# Reshaping a nanobody against a DUF504 protein

The binder covers a mixed surface on a DUF504 domain-containing protein from Nitrososphaerota. Strands, loops and helical segments place aromatic and aliphatic side chains among charged ones.

Target sequence: MARKGRLEEIFSKALYADDAALYSVSYRDFENIVEVSLPEFVSLSENLQVIPQNRIVLVKKGNQILYRKHGY

Starting nanobody (VHH): QVQLVESGGGLVQAEGSLRLSCLVSGDISSSFSGGWYRQAPGKQREFVARISSKGYAIYADSVRGRFTISKDNSKKTLYLQMGSLQPEDTAVYYCRLGWDEDYWGQGTQVTVSS

The two are predicted to dock like this:
Amino acid sequence: MARKGRLEEIFSKALYADDAALYSVSYRDFENIVEVSLPEFVSLSENLQVIPQNRIVLVKKGNQILYRKHGY
Amino acid sequence: QVQLVESGGGLVQAEGSLRLSCLVSGDISSSFSGGWYRQAPGKQREFVARISSKGYAIYADSVRGRFTISKDNSKKTLYLQMGSLQPEDTAVYYCRLGWDEDYWGQGTQVTVSS
């Protein structure tokens, strides 16, 4: 989707064209922000299907921020 | 409606073990996801562990390697095996199902003495 395309592009590159283990995803779980590796996030979200993308607040590769949700 | 009852808490010495249970009653999917959270006095509730519908588990850094989340779909029960317990693990422990924010149960108290 056009408004969600940035995250999809980041994840596609990380999973198919780069080393996904170097990426981390931070997402909101109720009152907490939880950080996991991208492969862990794919498993937890059942291949990105069961966690709404609006819960994702930060995506990094190493120390490089690739996505930051507005207000975080 | 779905109801959650946590149990298995108690008083234990440091380095001890406890197993918490979360019994789910009501109409839920045969393959559910869920998580454990805890709240110490005067602190915000914090994430402990989560397990996906397919059984993939993640943990807070503070408990990784010491705690194991599991579930039994047929018994509609979520478990938390806690090992190598430390005083800082003292809290009321709560379970939740799915990603819904609707309910927190009464919780089960875990107290770890030094």

Numbering is sequential along each chain and follows no antibody scheme. Every structure and binding outcome here is a prediction, with nothing measured. Each round makes substitutions in the template, the best nanobody so far, and is compared with it.

## Round 1: Y56→F

What happens when CDR2 position 56 loses its hydroxyl?

Result: Predicted affinity is higher, and F56 enters the template. Both rings rest against target E40, S43 and L44, so the contacts do not explain the gain. Phenylalanine may avoid the cost of partly burying a polar group.

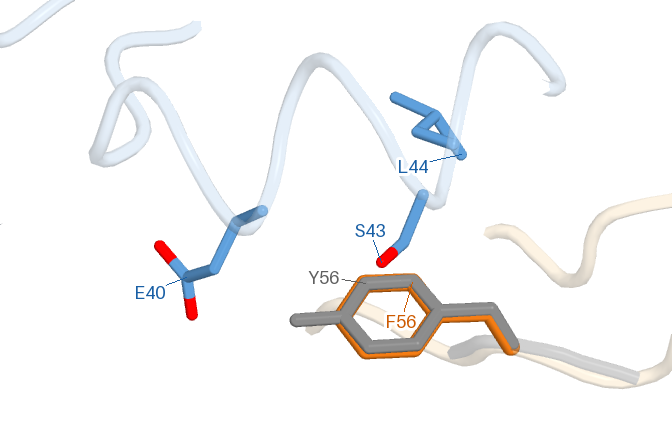
Y56→F beside target E40, S43 and L44, with the old side chain gray, the new one orange and target residues blue. Here and below, any dashes link polar atoms that lie close in one sampled model; a bond that most other predictions lack is treated as absent in the text.

## Round 2: S33→R

How does an arginine in CDR1 fare?

Result: Predicted affinity is essentially unchanged, so the template keeps S33. Serine has no steady partner, whereas arginine forms a salt bridge with target E46 and touches V50. Desolvating and immobilizing the long side chain may offset these gains.

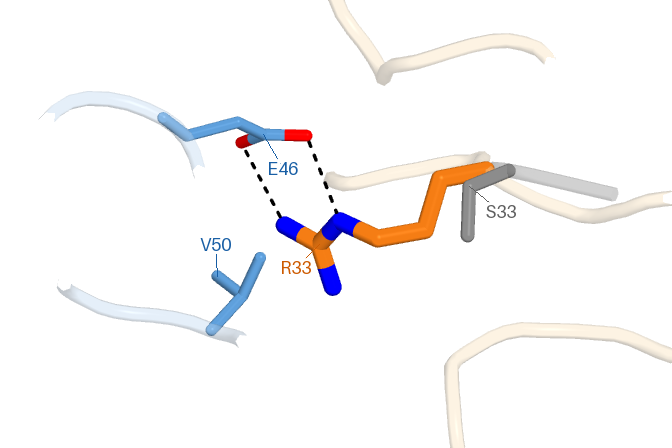
S33→R with target E46 and V50.

## Round 3: S53→Y and D100→W

What follows from adding aromatics to CDR2 and CDR3?

Result: The pair is expected to reduce affinity sharply and is dropped. No reliable complex is predicted. Binder S53 normally hydrogen-bonds to target E46, while D100 only grazes target F30. Either bulky replacement could be responsible.

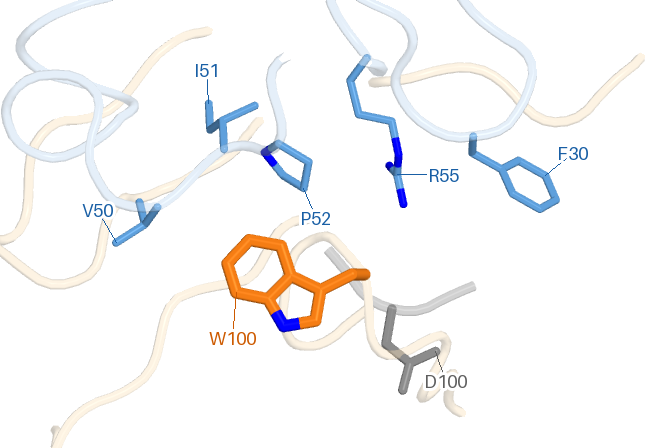
D100→W with target F30, V50, I51, P52 and R55.

## Round 4: R96→K and E101→D

Does it matter which residues carry these CDR3 charges?

Result: The predicted effect is positive, and both substitutions are kept. R96 lay against target F30, which E101 hardly reached. Now K96 forms a salt bridge with target D29, although it sits near the like-charged R55. D101 pairs with target R28 and R55 and meets F30, as does the binder's framework R45. The shorter side chains seem to position their charges better, but neither can be credited alone.

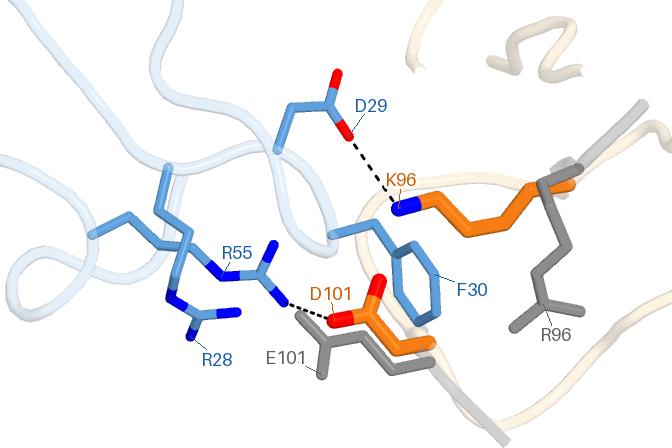
R96→K and E101→D with target R28, D29, F30 and R55.

## Round 5: F56→I and W99→Y

What if a CDR2 ring becomes aliphatic and a CDR3 ring shrinks?

Result: This variant is expected to be a much weaker binder and is discarded. Its placement is uncertain. In the template, F56 covers the target helix around L44, and W99 touches target Y27, D29, L44, V50, I51 and P52. Both patches may lose coverage.

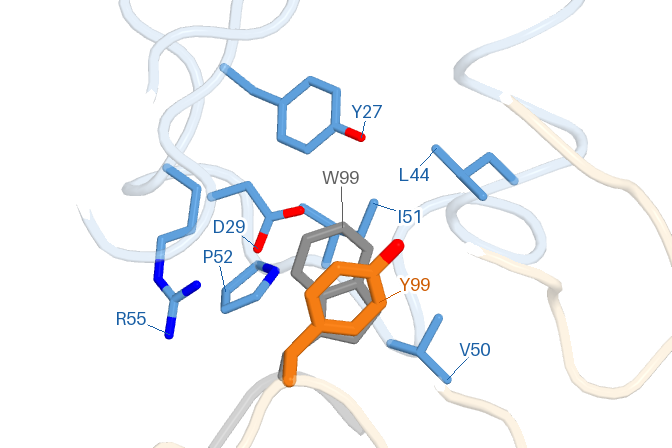
W99→Y with target Y27, D29, L44, V50, I51, P52 and R55.

## Round 6: W99→V

What does valine do at this CDR3 position?

Result: Predicted affinity is far lower, so W99 stays. The variant has no dependable binding geometry. Valine is hydrophobic but probably too small to span the patch that tryptophan covers, from target Y27 to I51.

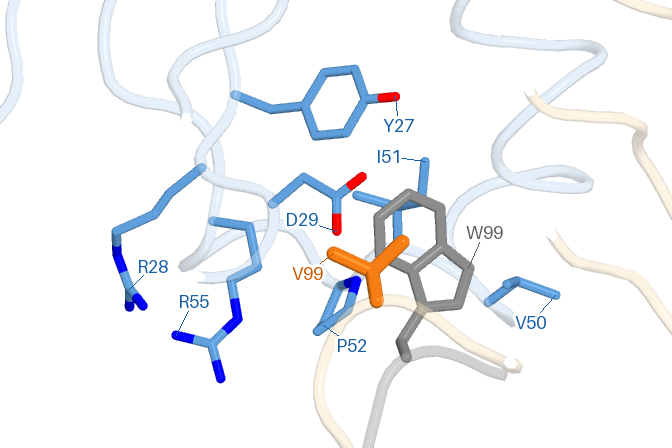
W99→V with target Y27, R28, D29, V50, I51, P52 and R55.

## Round 7: I58→Y

How does a larger side chain at CDR2 position 58 compare?

Result: The substitution is expected to reduce affinity, and I58 remains. Isoleucine touches target V36 and L44. Tyrosine also reaches V34 and E40 and hydrogen-bonds to the E35 backbone, but binder S52 and W99 lose contact with L44. The ring appears to gain its contacts at its neighbors' expense.

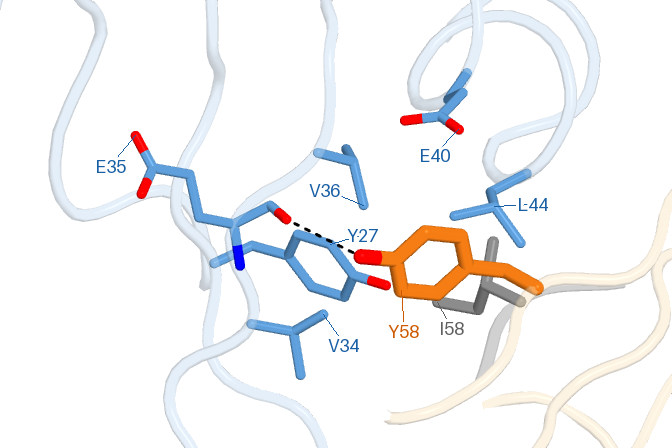
I58→Y with target Y27, V34, E35, V36, E40 and L44.

## Round 8: S33→R and G34→A

What happens when the CDR1 arginine comes with an adjacent alanine?

Result: The pair is expected to enhance affinity and joins the template. R33 again pairs with target E46 and touches V50, while binder S52 trades target L44 for E46. Like glycine, A34 has no steady target contact, but it might stabilize the backbone supporting R33. Arginine alone was neutral in an earlier template, so alanine's share is uncertain.

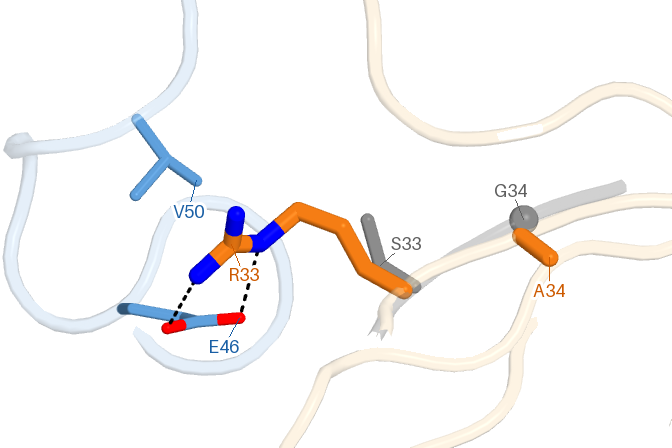
S33→R and G34→A with target E46 and V50.

## Round 9: F56→I and K96→R

How does isoleucine in CDR2 combine with a return to arginine in CDR3?

Result: The predicted effect is strongly negative, and neither is adopted. No convincing complex emerges. The pair removes the ring beside target L44 and the lysine paired with target D29. I56 is shared with round 5, making it a suspect, though it is not isolated.

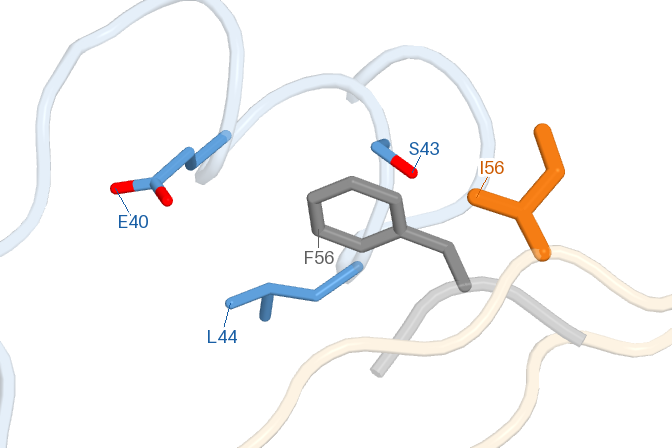
F56→I with target E40, S43 and L44.

## Round 10: S30→G

What is the effect of removing a CDR1 side chain?

Result: This design is expected to be a stronger binder and becomes the template. Neither residue touches the target steadily, so contacts offer no explanation. Glycine might let the loop adopt a more comfortable conformation.

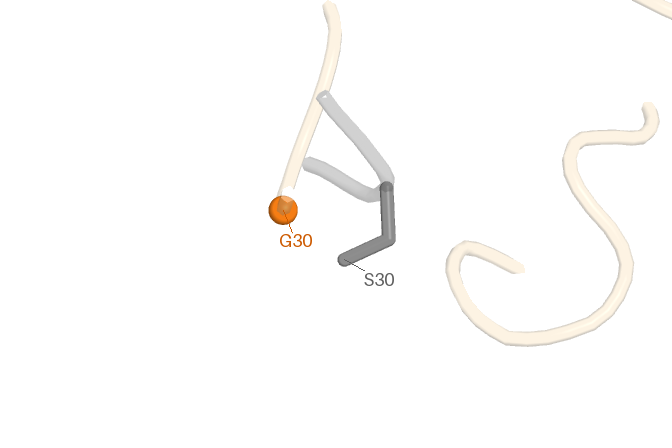
S30→G, with no target residue close enough to be drawn.

## Round 11: S52→R and S53→H

What comes of replacing neighboring CDR2 serines with larger polar residues?

Result: Predicted affinity falls steeply, and both serines stay. The variant cannot be placed with confidence. In the template, S52 lies against target E46 and S53 hydrogen-bonds to it. A positive charge might suit that glutamate, but there may be too little room.

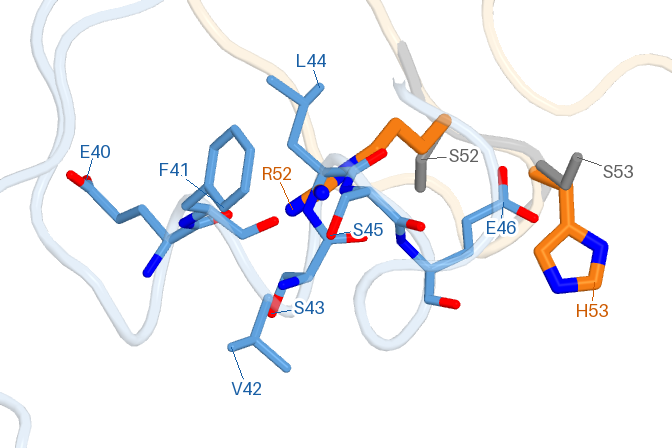
S52→R and S53→H laid onto the earlier design's pose, with target E40, F41, V42, S43, L44, S45 and E46.

## Round 12: F56→L

How does leucine compare with phenylalanine in CDR2?

Result: Predicted affinity is much lower, so F56 is retained. No trustworthy arrangement is found. With only one substitution made, the result suggests that hydrophobicity is insufficient here and that target E40, S43 and L44 suit a broad, flat ring.

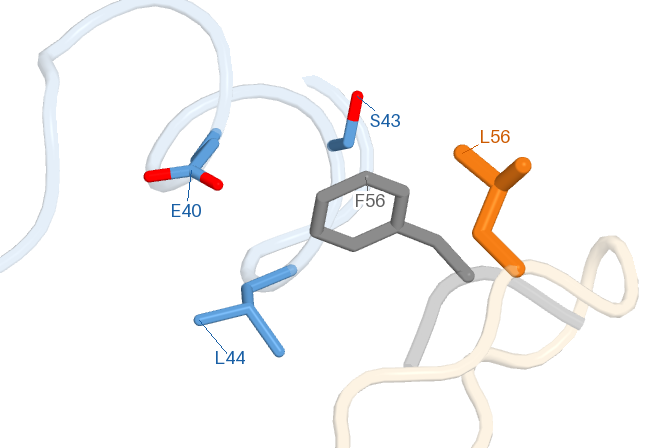
F56→L with target E40, S43 and L44.

## Round 13: K96→Y and W99→L

What happens when CDR3 exchanges a charge for a ring and a ring for leucine?

Result: A far weaker binder is expected, and the template stands. The complex is poorly defined. Tyrosine cannot reproduce the K96 salt bridge to target D29, and leucine offers less surface than W99 to target Y27, L44, V50 and I51. Either could account for the loss.

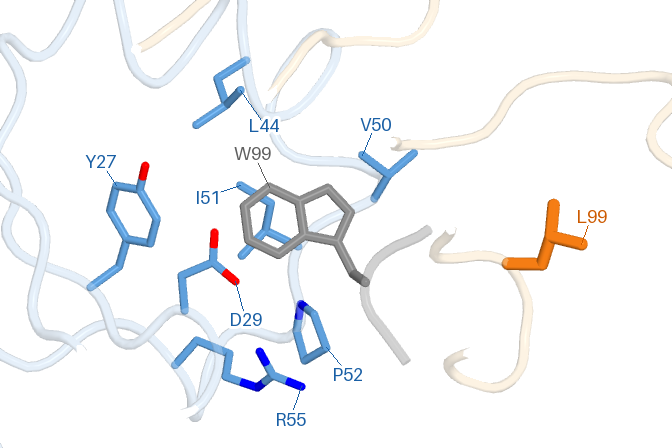
W99→L laid onto the earlier design's pose, with target Y27, D29, L44, V50, I51, P52 and R55.

## Round 14: S52→K and W99→V

What does a CDR2 lysine do alongside the CDR3 valine?

Result: The predicted effect is heavily negative, and both are set aside. Binding geometry remains unresolved. Lysine replaces the serine next to target E46, but V99 alone caused a large predicted loss in round 6, so little can be concluded about K52.

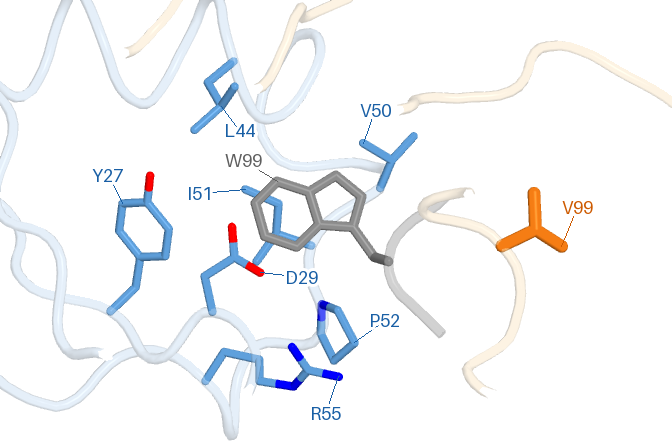
W99→V laid onto the earlier design's pose, with target Y27, D29, L44, V50, I51, P52 and R55.

## Round 15: W99→Y

How does tyrosine at CDR3 position 99 fare on its own?

Result: Predicted affinity is lower, and W99 is kept. Tyrosine preserves the backbone hydrogen bond with target R55 and contact with V50 and I51, but loses Y27, D29 and L44. Binder D101 also loses its salt bridge to R55. The smaller ring seems to do part of tryptophan's job, consistent with valine's larger penalty.

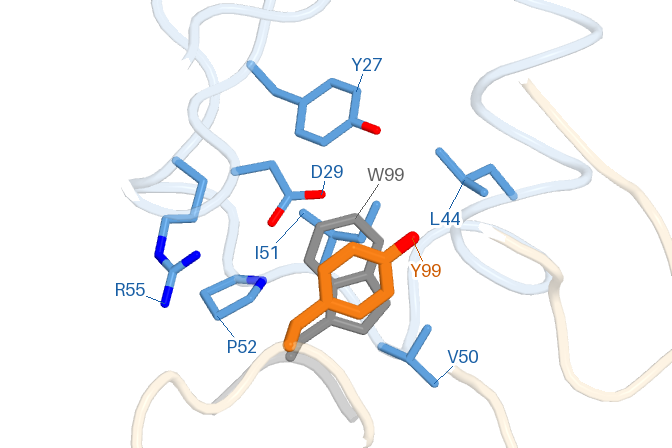
W99→Y with target Y27, D29, L44, V50, I51, P52 and R55.

## Round 16: F56→Y and I58→E

What if CDR2 regains its tyrosine and acquires an acid?

Result: These substitutions are expected to reduce affinity greatly and are not carried forward. No credible complex is obtained. Y56 was compatible with the starting interface, so suspicion falls on E58, which would bring a charge to hydrophobic target V36 and L44, near acidic E40.

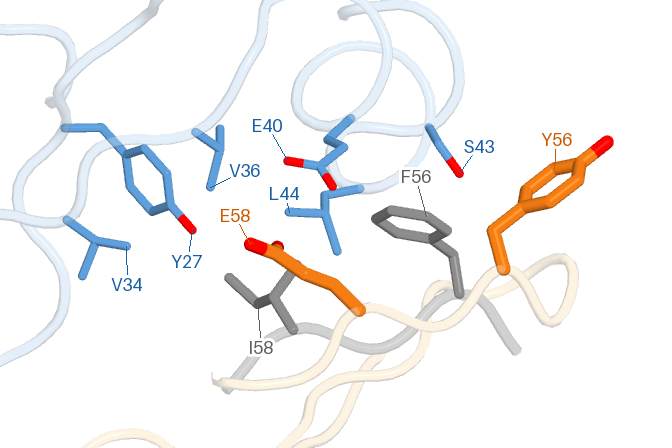
F56→Y and I58→E with target Y27, V34, V36, E40, S43 and L44.

## Round 17: D101→G

What follows from removing this CDR3 side chain?

Result: Predicted affinity drops sharply, so D101 remains. Glycine has no steady target contact, giving up the salt bridges to target R28 and R55 and the contact with F30. Binder K96 and W99 also lose target D29, suggesting that the aspartate helps organize the loop.

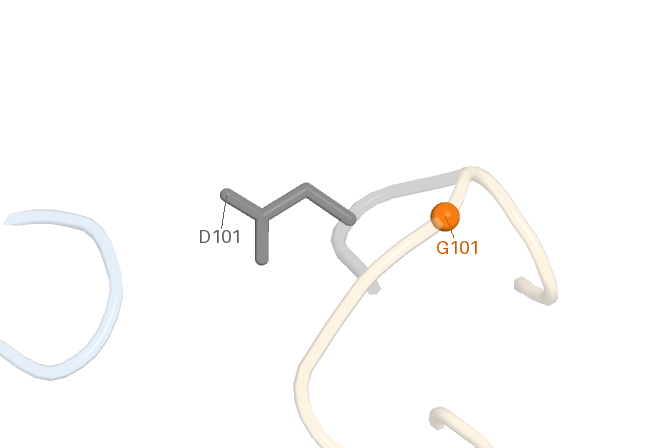
D101→G, with the old binder laid onto the new pose and no target residue close enough to be drawn.

## Round 18: R33→N and F56→Q

How do neutral amides perform in CDR1 and CDR2?

Result: The predicted effect is large and negative, leaving the template unchanged. N33 hydrogen-bonds to the target L44 backbone but gives up E46 and V50. Q56 keeps target S43 and loses E40 and L44. Binder S52 trades target E46 for a hydrogen bond to S43, and D101 loses target R28. The new hydrogen bonds apparently cannot replace the lost salt bridges and ring contacts.

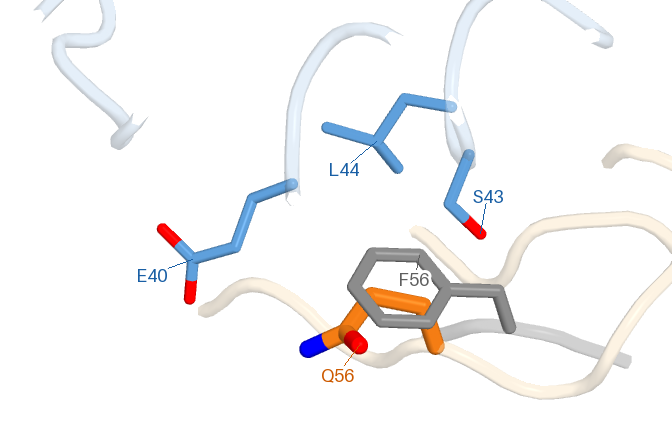
F56→Q with target E40, S43 and L44.

## The final design

The best design comes from round 10 and carries S30→G, S33→R, G34→A, Y56→F, R96→K and E101→D. Its predicted affinity is far higher than at the start, though the modelled interface is only moderately confident.

Final sequence: QVQLVESGGGLVQAEGSLRLSCLVSGDISGSFRAGWYRQAPGKQREFVARISSKGFAIYADSVRGRFTISKDNSKKTLYLQMGSLQPEDTAVYYCKLGWDDDYWGQGTQVTVSS

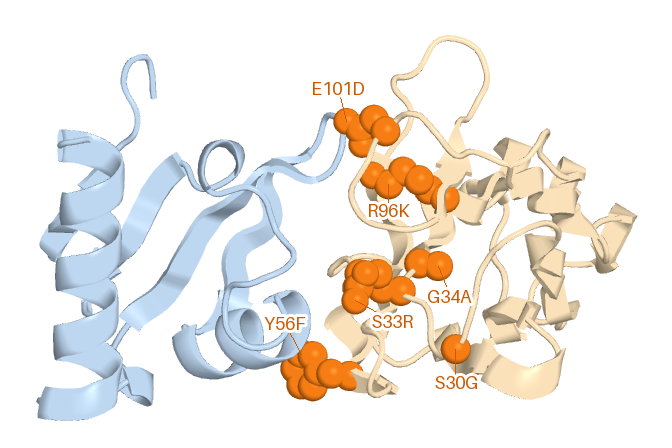
The final complex, with the target pale blue, the binder pale orange and side chains that differ from the start as orange spheres.

## What does this target want from a binder?

The predictions favor aromatic coverage: tryptophan at binder position 99 across target Y27, L44, V50 and I51, and phenylalanine at 56 against the helix. Compact, hydrophobic I58 suits target V36 and L44.

They also favor well-placed charges, with binder D101 facing target R28 and R55, and K96 facing D29. Near target E46, the preferred arrangement has R33 and small serines at 52 and 53, supported by noncontacting G30 and A34.

Unvaried positions complete the modelled interface. Binder Y37 and R50 engage target D29, F47 meets N32 and V34, and R45 and W104 touch F30.

The predictions argue against shrinking the rings at 56 and 99, stripping the side chain from 101, or putting tyrosine at 58. Larger residues at 52 and 53 and an acid at 58 also look unfavorable, though that evidence comes only from paired substitutions.